The target is a type II secretion system F family protein from Pseudomonadota.

Target sequence: SQLRARGLTPITVDPLAGAGLAQRSGRSMFVRRLSTQEQALFTRQLASLIVSGLPLDEALGALADQAERQYVHELLAGIRAEVMGGSSLSVALAQHPKDFPDIYRALVSAGEHSGNLGVVLERLATYIETRNALTS

Starting nanobody sequence: EVQLVESGGGLVQPGGSLRLSCAASGGTISNDVMGWFRQAPGKEREFVAAILIYAGITAYADSVKGRFTISADNSKNTAYLQMNSLKPEDTAVYYCAKFIGGPDFDWGQGTLVTVSS

Backbone model:
Amino acid sequence: SQLRARGLTPITVDPLAGAGLAQRSGRSMFVRRLSTQEQALFTRQLASLIVSGLPLDEALGALADQAERQYVHELLAGIRAEVMGGSSLSVALAQHPKDFPDIYRALVSAGEHSGNLGVVLERLATYIETRNALTS
Amino acid sequence: EVQLVESGGGLVQPGGSLRLSCAASGGTISNDVMGWFRQAPGKEREFVAAILIYAGITAYADSVKGRFTISADNSKNTAYLQMNSLKPEDTAVYYCAKFIGGPDFDWGQGTLVTVSS
Repeated sequence: SQLRARGLTPITVDPLAGAGLAQRSGRSMFVRRLSTQEQALFTRQLASLIVSGLPLDEALGALADQAERQYVHELLAGIRAEVMGGSSLSVALAQHPKDFPDIYRALVSAGEHSGNLGVVLERLATYIETRNALTS
Repeated sequence: EVQLVESGGGLVQPGGSLRLSCAASGGTISNDVMGWFRQAPGKEREFVAAILIYAGITAYADSVKGRFTISADNSKNTAYLQMNSLKPEDTAVYYCAKFIGGPDFDWGQGTLVTVSS
């Protein structure tokens, strides 16, 4: 849970203030794990590309190239490398269990085996986005 | 916050069946990602089954595929794990969980299943 009622940065900051916004940048640059927001964004963006028909390795490359944090870039590049080496997405994600828990990976695997990966990713993205919005 | 309470555990002979229930309160589960995990003595908690309730999509650990079925009944705000053809290696405390996003889950307190002759 969060106790940071006002999460403001100052000023002359003027910043912003905003409670939740003020904490988004500095500290997360050192965290070697996806935030929930980053997990949601990855899931949504990958879903969109897969539904559009882009091959998985190309989708992962595009997302890695656009990643804002170096950790996210390295993570997605590593996942892409596994997929290019012949691993399924779920197997590649298993190398990063802190970022993609068992339940996430199991649902992805079910989608891969049934030919419904895009649908699974779309529904996971919607769910994670909804939960993330409720906590911000 | 959703509160999760498991029930239905007990002692059963090999080859038998049990149905576990996970009753949720403090929120509905109709749009949730729910799962079951288990922890045998001296082992780490392991994934058993998941359901994306909104879409009806299910997934299973390889060790339970074909024997266990996860489901949900939205009218009762309850998820279920039907366990058939039980084996001694299925003996564990079974936990219901709600995936929250990121690495986070809400957990129930567990229900013991013992499979023994």

All structures and binding effects here are computed predictions, not experimental measurements.

## Candidate 1

Gly35, in the binder's CDR1, grazes target Ile103. Is Gly35Phe an improvement over the parent, the best design so far?

No, it is predicted to be a large step backward, with no reliable bound structure. There is probably too little room for a ring.

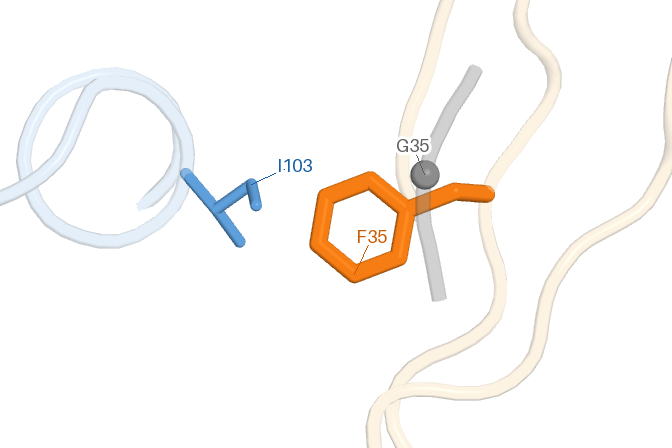
Gly35Phe beside target Ile103, with the old side chain gray, the new one orange and target residues blue. These views use one predicted model apiece and draw its polar contacts as dashes; the text goes by what most predictions agree on, which may be fewer bonds.

## Candidate 2

Binder Asp32 rests on target Tyr127, and Phe99 in CDR3 lies against target Ile103, Tyr104, Tyr127 and Ile128. Is Asp32Tyr + Phe99Met affinity-enhancing, affinity-reducing or neutral?

Strongly affinity-reducing, by prediction, and no convincing complex forms. Losing the ring from this hydrophobic patch is a plausible cause, though neither substitution is isolated.

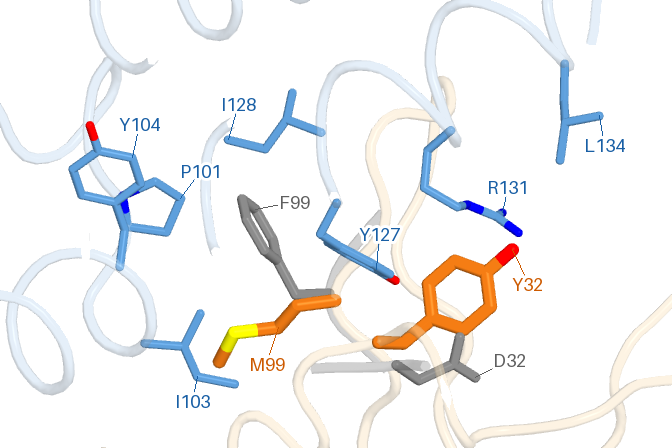
Asp32Tyr + Phe99Met overlaid on the parent's pose, near target Ile103, Tyr104 and Tyr127.

## Candidate 3

Binder Asn31 and Gly35 only brush target Tyr127 and Ile103, respectively. What is the expected outcome of Asn31Met + Gly35Leu?

Binding is likely much impaired, and the binder's placement is uncertain. As with phenylalanine, bulk at position 35 is the suspect, although Met31 may contribute.

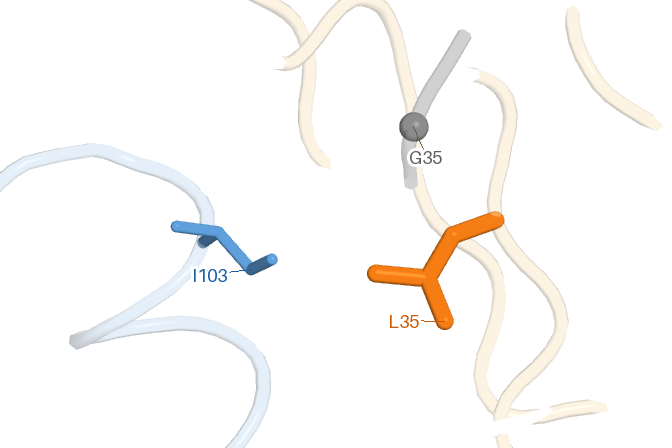
Gly35Leu beside target Ile103.

## Candidate 4

The backbone of CDR3 Gly102 hydrogen-bonds to target Gln39. Does the nanobody bind better with Gly102Asp?

No, predicted binding is far worse, with no dependable pose. The loop may need glycine's small size or backbone freedom here.

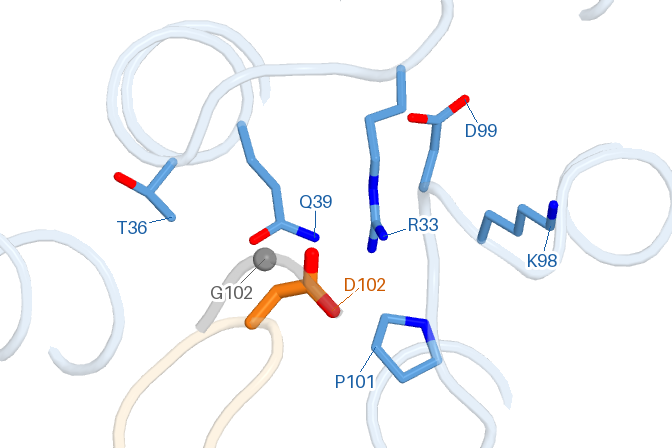
Gly102Asp near target Thr36, Gln39 and Lys98.

## Candidate 5

Binder Phe99 sits among target Ile103, Tyr104, Tyr127 and Ile128, its backbone hydrogen-bonded to Tyr127. Does Phe99Trp improve on the parent?

Yes, it is a predicted improvement and becomes the parent. Tryptophan keeps those contacts and reaches target Pro101, suggesting that the larger ring fills the patch better. CDR2 also gains contacts with target Arg123, while binder Asp32 and Leu52 lose their packing on target Tyr127 and Leu107, respectively.

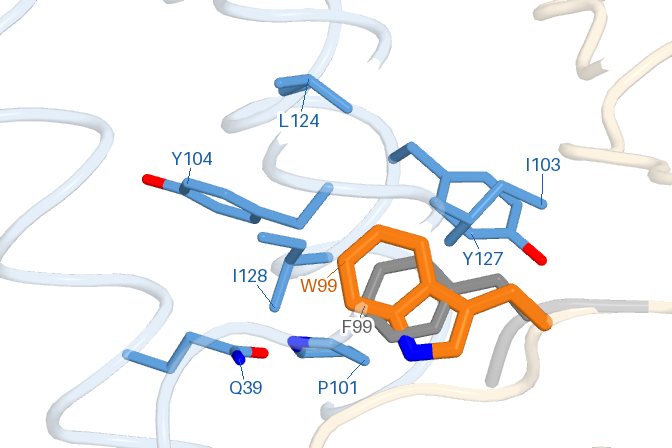
Phe99Trp among target Pro101, Ile103, Tyr104, Tyr127 and Ile128.

## Candidate 6

Binder Val33 contacts target Ile103 and Tyr127, Leu52 meets target Arg123 and Tyr127, Ala59 meets target Ala106 and Leu107, and Gly101 skims target Thr36 and Gln39. How should Val33Ile + Leu52Phe + Ala59Leu + Gly101Tyr be categorised?

As sharply reducing predicted affinity. No credible complex emerges. All four residues grow, so crowding is plausible, but its source is unclear.

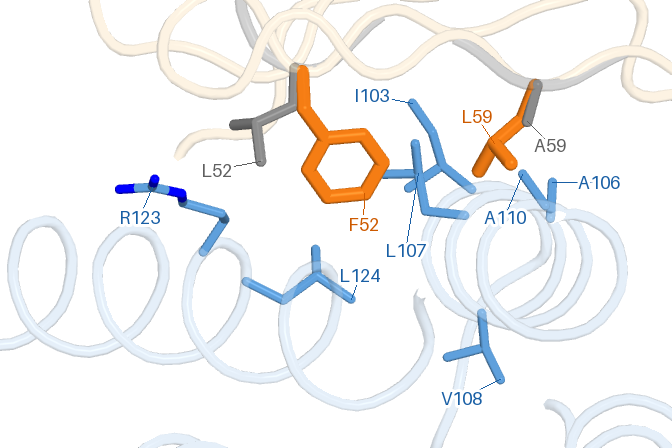
Leu52Phe + Ala59Leu overlaid on the parent's pose, near target Ala106, Leu107 and Arg123.

## Candidate 7

Binder Leu52 touches target Arg123 and Tyr127, Trp99 fills the hydrophobic patch, Gly101 lies near target Gln39, and Phe105 covers target Pro101 and Ile103. What is expected of Leu52Phe + Trp99Lys + Gly101Asn + Phe105Tyr?

Binding is likely far weaker. Phe52 packs broadly, Asn101 hydrogen-bonds to target Asn132, and Tyr105 bonds to the backbone of target Asp102 and Ile103. Lys99, however, hardly reaches the patch, and the lost aromatic packing probably outweighs these additions.

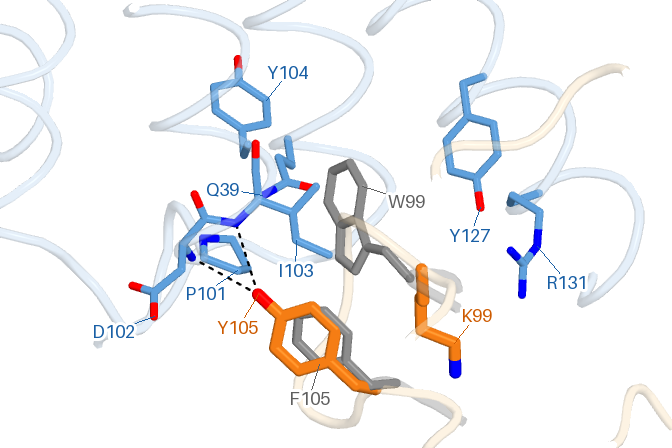
Trp99Lys + Phe105Tyr near target Pro101, Asp102, Ile103 and Tyr127.

## Candidate 8

Binder Ala59 sits against target Ala106 and Leu107, and binder Pro103 against target Arg33. Is binding better with Ala59Ile + Pro103His?

No, it is computed to be much worse, without a trustworthy pose. Candidate 6 also enlarges Ala59, hinting at a tight space, but His103 could be responsible.

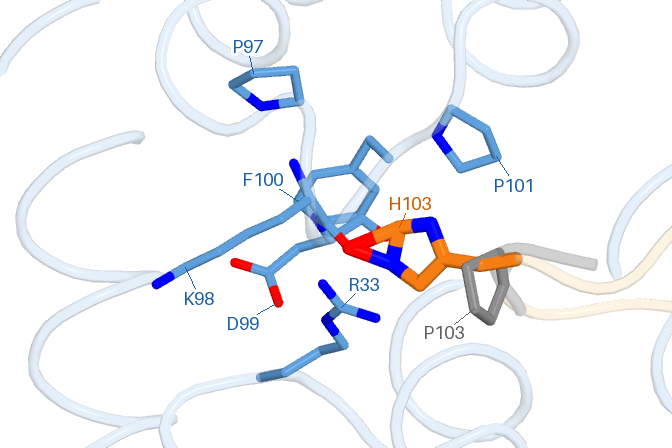
Pro103His near target Arg33, Lys98 and Pro101.

## Candidate 9

Leu52 in CDR2 leans on target Arg123 and Tyr127, and Pro103 in CDR3 on target Arg33. Is Leu52Phe + Pro103Gly an improvement?

Yes, predicted binding improves, and both substitutions are carried forward. Phe52 adds target Leu107 and Leu124 to its contacts, while Gly103 leaves Arg33. Binder Val33 gains a backbone hydrogen bond to target Tyr127, though Tyr54 loses its bond to target Arg123. The ring plausibly covers the helix better, but a more flexible CDR3 may also help.

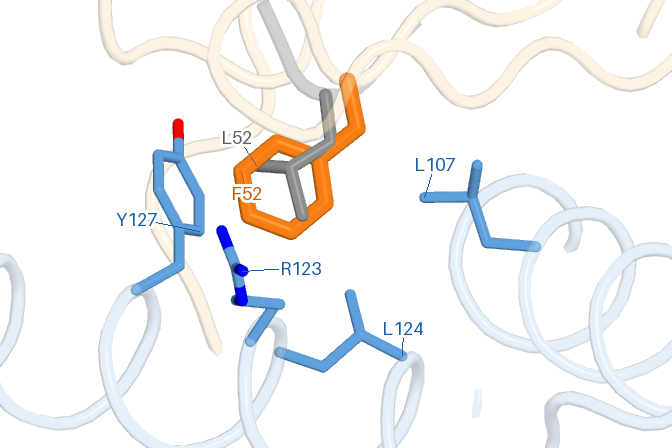
Leu52Phe against target Leu107, Arg123, Leu124 and Tyr127.

## Candidate 10

Binder Asp32 forms a salt bridge with target Arg131, and Val33 touches target Ile103, Leu107 and Tyr127. Does Asp32Ser + Val33Ile raise affinity, lower it or neither?

Neither, by prediction, so the parent stays. Ile33 repeats valine's contacts, and Ser32 gives up the salt bridge at no apparent net cost.

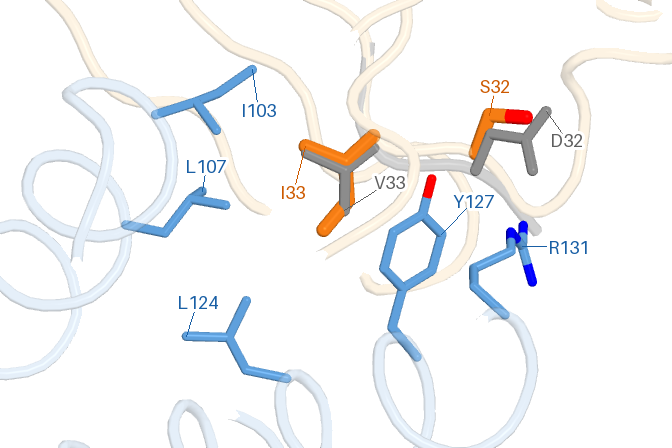
Asp32Ser + Val33Ile near target Ile103, Leu107, Tyr127 and Arg131.

## Candidate 11

Binder Gly102 still hydrogen-bonds through its backbone to target Gln39. What outcome is expected for Gly102Pro?

Binding is likely severely impaired. Proline lies against target Gln39 and Ile128, but the hydrogen bond disappears and binder Phe105 loses its packing on target Pro101. Proline is rigid and lacks a backbone NH, so it probably cannot reproduce glycine's geometry.

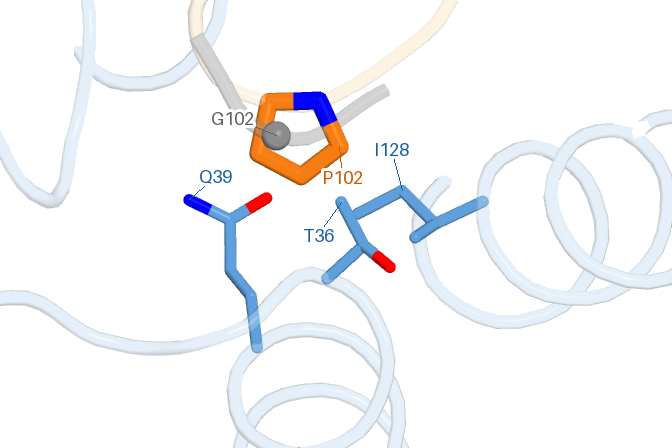
Gly102Pro near target Thr36, Gln39 and Ile128.

## Candidate 12

Binder Asp32 pairs with the charge of target Arg131. Does the nanobody bind better with Asp32Ser alone?

No, predicted binding is about the same, and the parent is kept. Serine only brushes target Tyr127 and Arg131. The salt bridge seems to add little, perhaps because water competes for both charges.

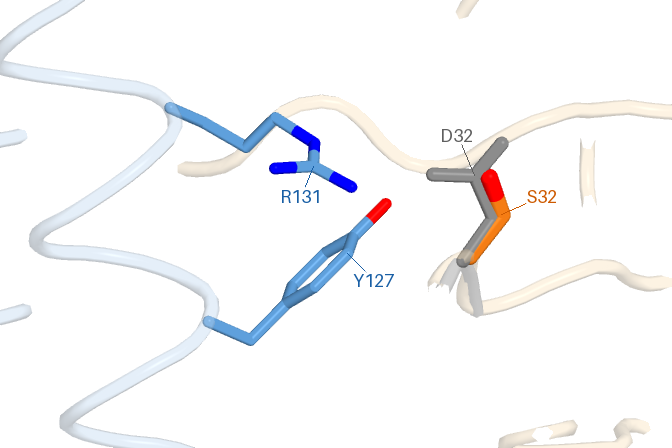
Asp32Ser beside target Tyr127 and Arg131.

## Candidate 13

Binder Asp32 and Lys98 both lie near target Arg131, Val33 contacts target Ile103, Leu107 and Tyr127, and Tyr54 grazes target Arg123. Does Asp32Ser + Val33Ile + Tyr54Ser + Lys98Ile improve on the parent?

Yes, it is a predicted improvement, and all four are kept. Ser32 hydrogen-bonds to target Arg131, Ser54 does so to target Arg123, and Ile98 removes a positive charge near Arg131. Since the first two substitutions are neutral together, the gain probably involves Ser54's bond, relief of repulsion, or both.

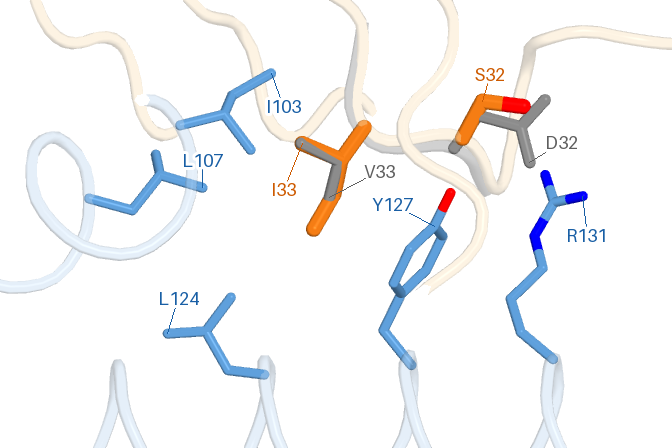
Asp32Ser + Val33Ile with target Ile103, Leu107, Tyr127 and Arg131.

## Candidate 14

Thr58 in CDR2 makes only glancing contact with target Ala110. Is Thr58Trp affinity-enhancing, affinity-reducing or neutral?

Neutral in the prediction, and it is not adopted. Tryptophan makes the same marginal contact, so the side chain probably points away from the target.

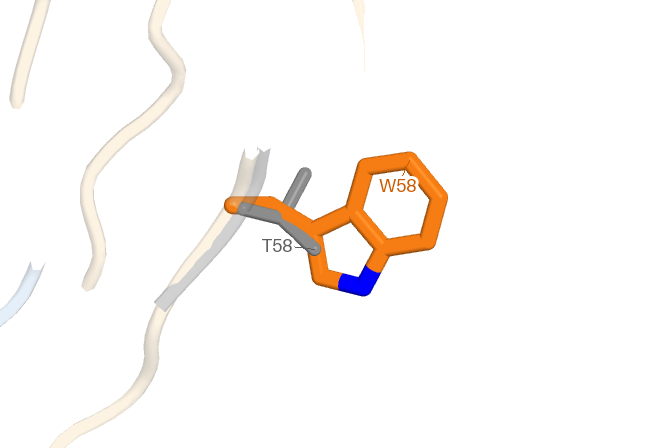
Thr58Trp, with no target residue close enough to draw.

## Candidate 15

Binder Ser54 hydrogen-bonds to target Arg123, while binder Gly56 has no consistent partner. What is expected of Ser54Val + Gly56Asn?

Binding is likely comparable, leaving the parent unchanged. Val54 loses the bond and Asn56 finds no lasting contact, which suggests the bond is dispensable.

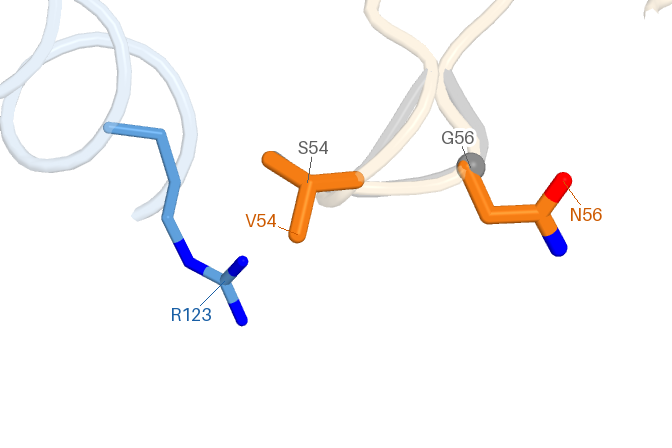
Ser54Val + Gly56Asn near target Arg123.

## Candidate 16

Binder Ile33 nestles against target Ile103, Leu107 and Tyr127. Is binding better with the reversal Ile33Val?

No, it is modelled as about the same, and Ile33 stays. Valine loses Leu107 but keeps the other contacts, including the backbone hydrogen bond to Tyr127, so the extra methyl group appears optional.

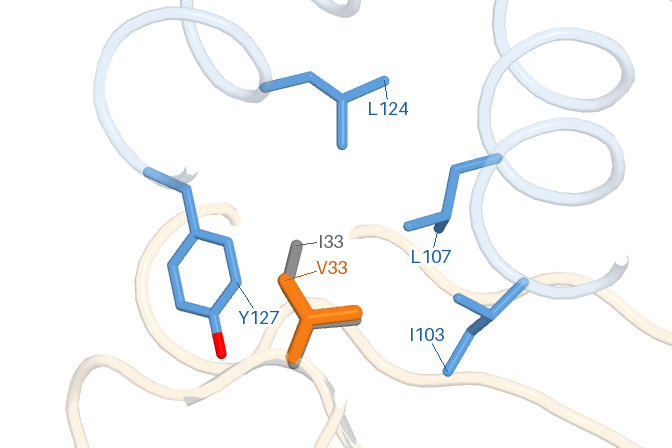
Ile33Val near target Ile103, Leu107 and Tyr127.

## Candidate 17

Binder Ser32 and Gly102 hydrogen-bond to target Arg131 and Gln39, respectively, while Ile33 presses on target Ile103, Leu107 and Tyr127, and Gly35 skims Ile103. Is Ser32Arg + Ile33Thr + Gly35Lys + Gly102Val an improvement?

No, it is a large predicted setback, with no well-defined complex. Replacing two sensitive glycines could suffice, and Arg32 may also repel target Arg131.

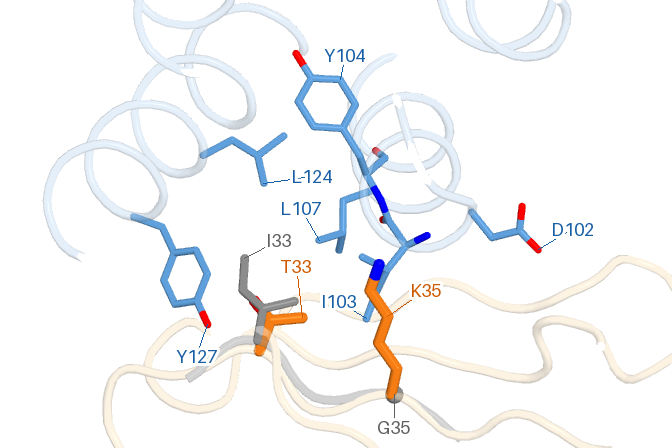
Ile33Thr + Gly35Lys overlaid on the parent's pose, near target Ile103, Leu107 and Tyr127.

## Candidate 18

Binder Ser32 and Ile100 contact target Arg131, Ala50 touches target Ile103, and Gly102 bonds to target Gln39. What is the expected outcome of Ser32Gly + Ala50Gly + Ile100Val + Gly102Val?

Binding is likely impaired, so the parent stands. Gly32 loses the hydrogen bond and Gly50 most of the packing, while Val100 still meets Arg131. Val102 keeps the backbone bond and reaches target Thr36. Lost contacts or loop strain could explain the decline.

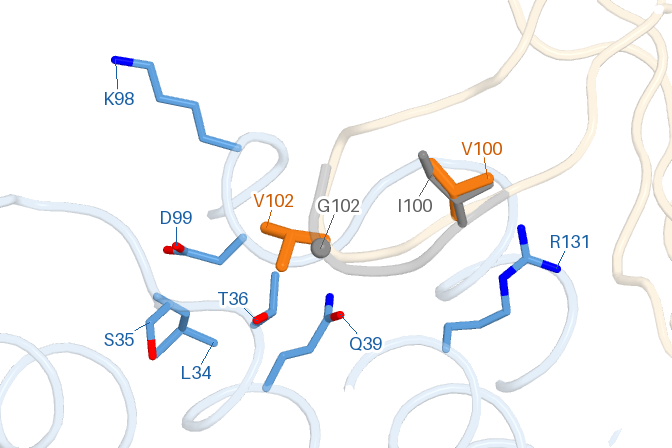
Ile100Val + Gly102Val near target Thr36, Gln39 and Arg131.

## The resulting design

Candidate 13 is the best overall and is predicted to bind far better than the start. It carries Asp32Ser + Val33Ile + Leu52Phe + Tyr54Ser + Lys98Ile + Phe99Trp + Pro103Gly.

Final sequence: EVQLVESGGGLVQPGGSLRLSCAASGGTISNSIMGWFRQAPGKEREFVAAIFISAGITAYADSVKGRFTISADNSKNTAYLQMNSLKPEDTAVYYCAIWIGGGDFDWGQGTLVTVSS

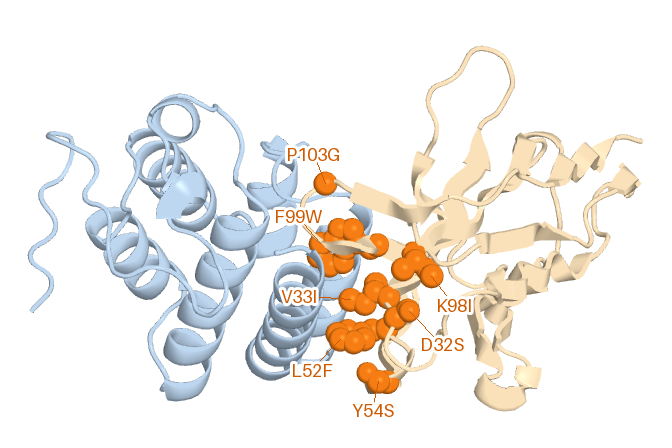
The final complex, with the target pale blue, the binder pale orange and side chains that differ from the start as orange spheres.

The predictions favor hydrophobic coverage of the target's helical surface around Ile103, Leu107 and Tyr127. The clearest preference is a large aromatic residue at binder position 99, where tryptophan beats phenylalanine. Binder Phe52, favored together with Gly103, extends the coverage, and either valine or isoleucine serves at 33. Binder Phe47 and Phe105 flank target Ile103, although neither is tested alone.

At the edge, the favored design has uncharged residues near target Arg123 and Arg131, including isoleucine in place of binder Lys98. Individual polar contacts from binder positions 32 and 54 seem to matter little, as does bulk at 58.

The predictions also favor keeping glycine at binder positions 35 and 102, along with the latter's backbone bond to target Gln39, and, less certainly, alanine at 50 and 59. They argue against replacing those glycines, enlarging Ala59 or removing the ring at 99.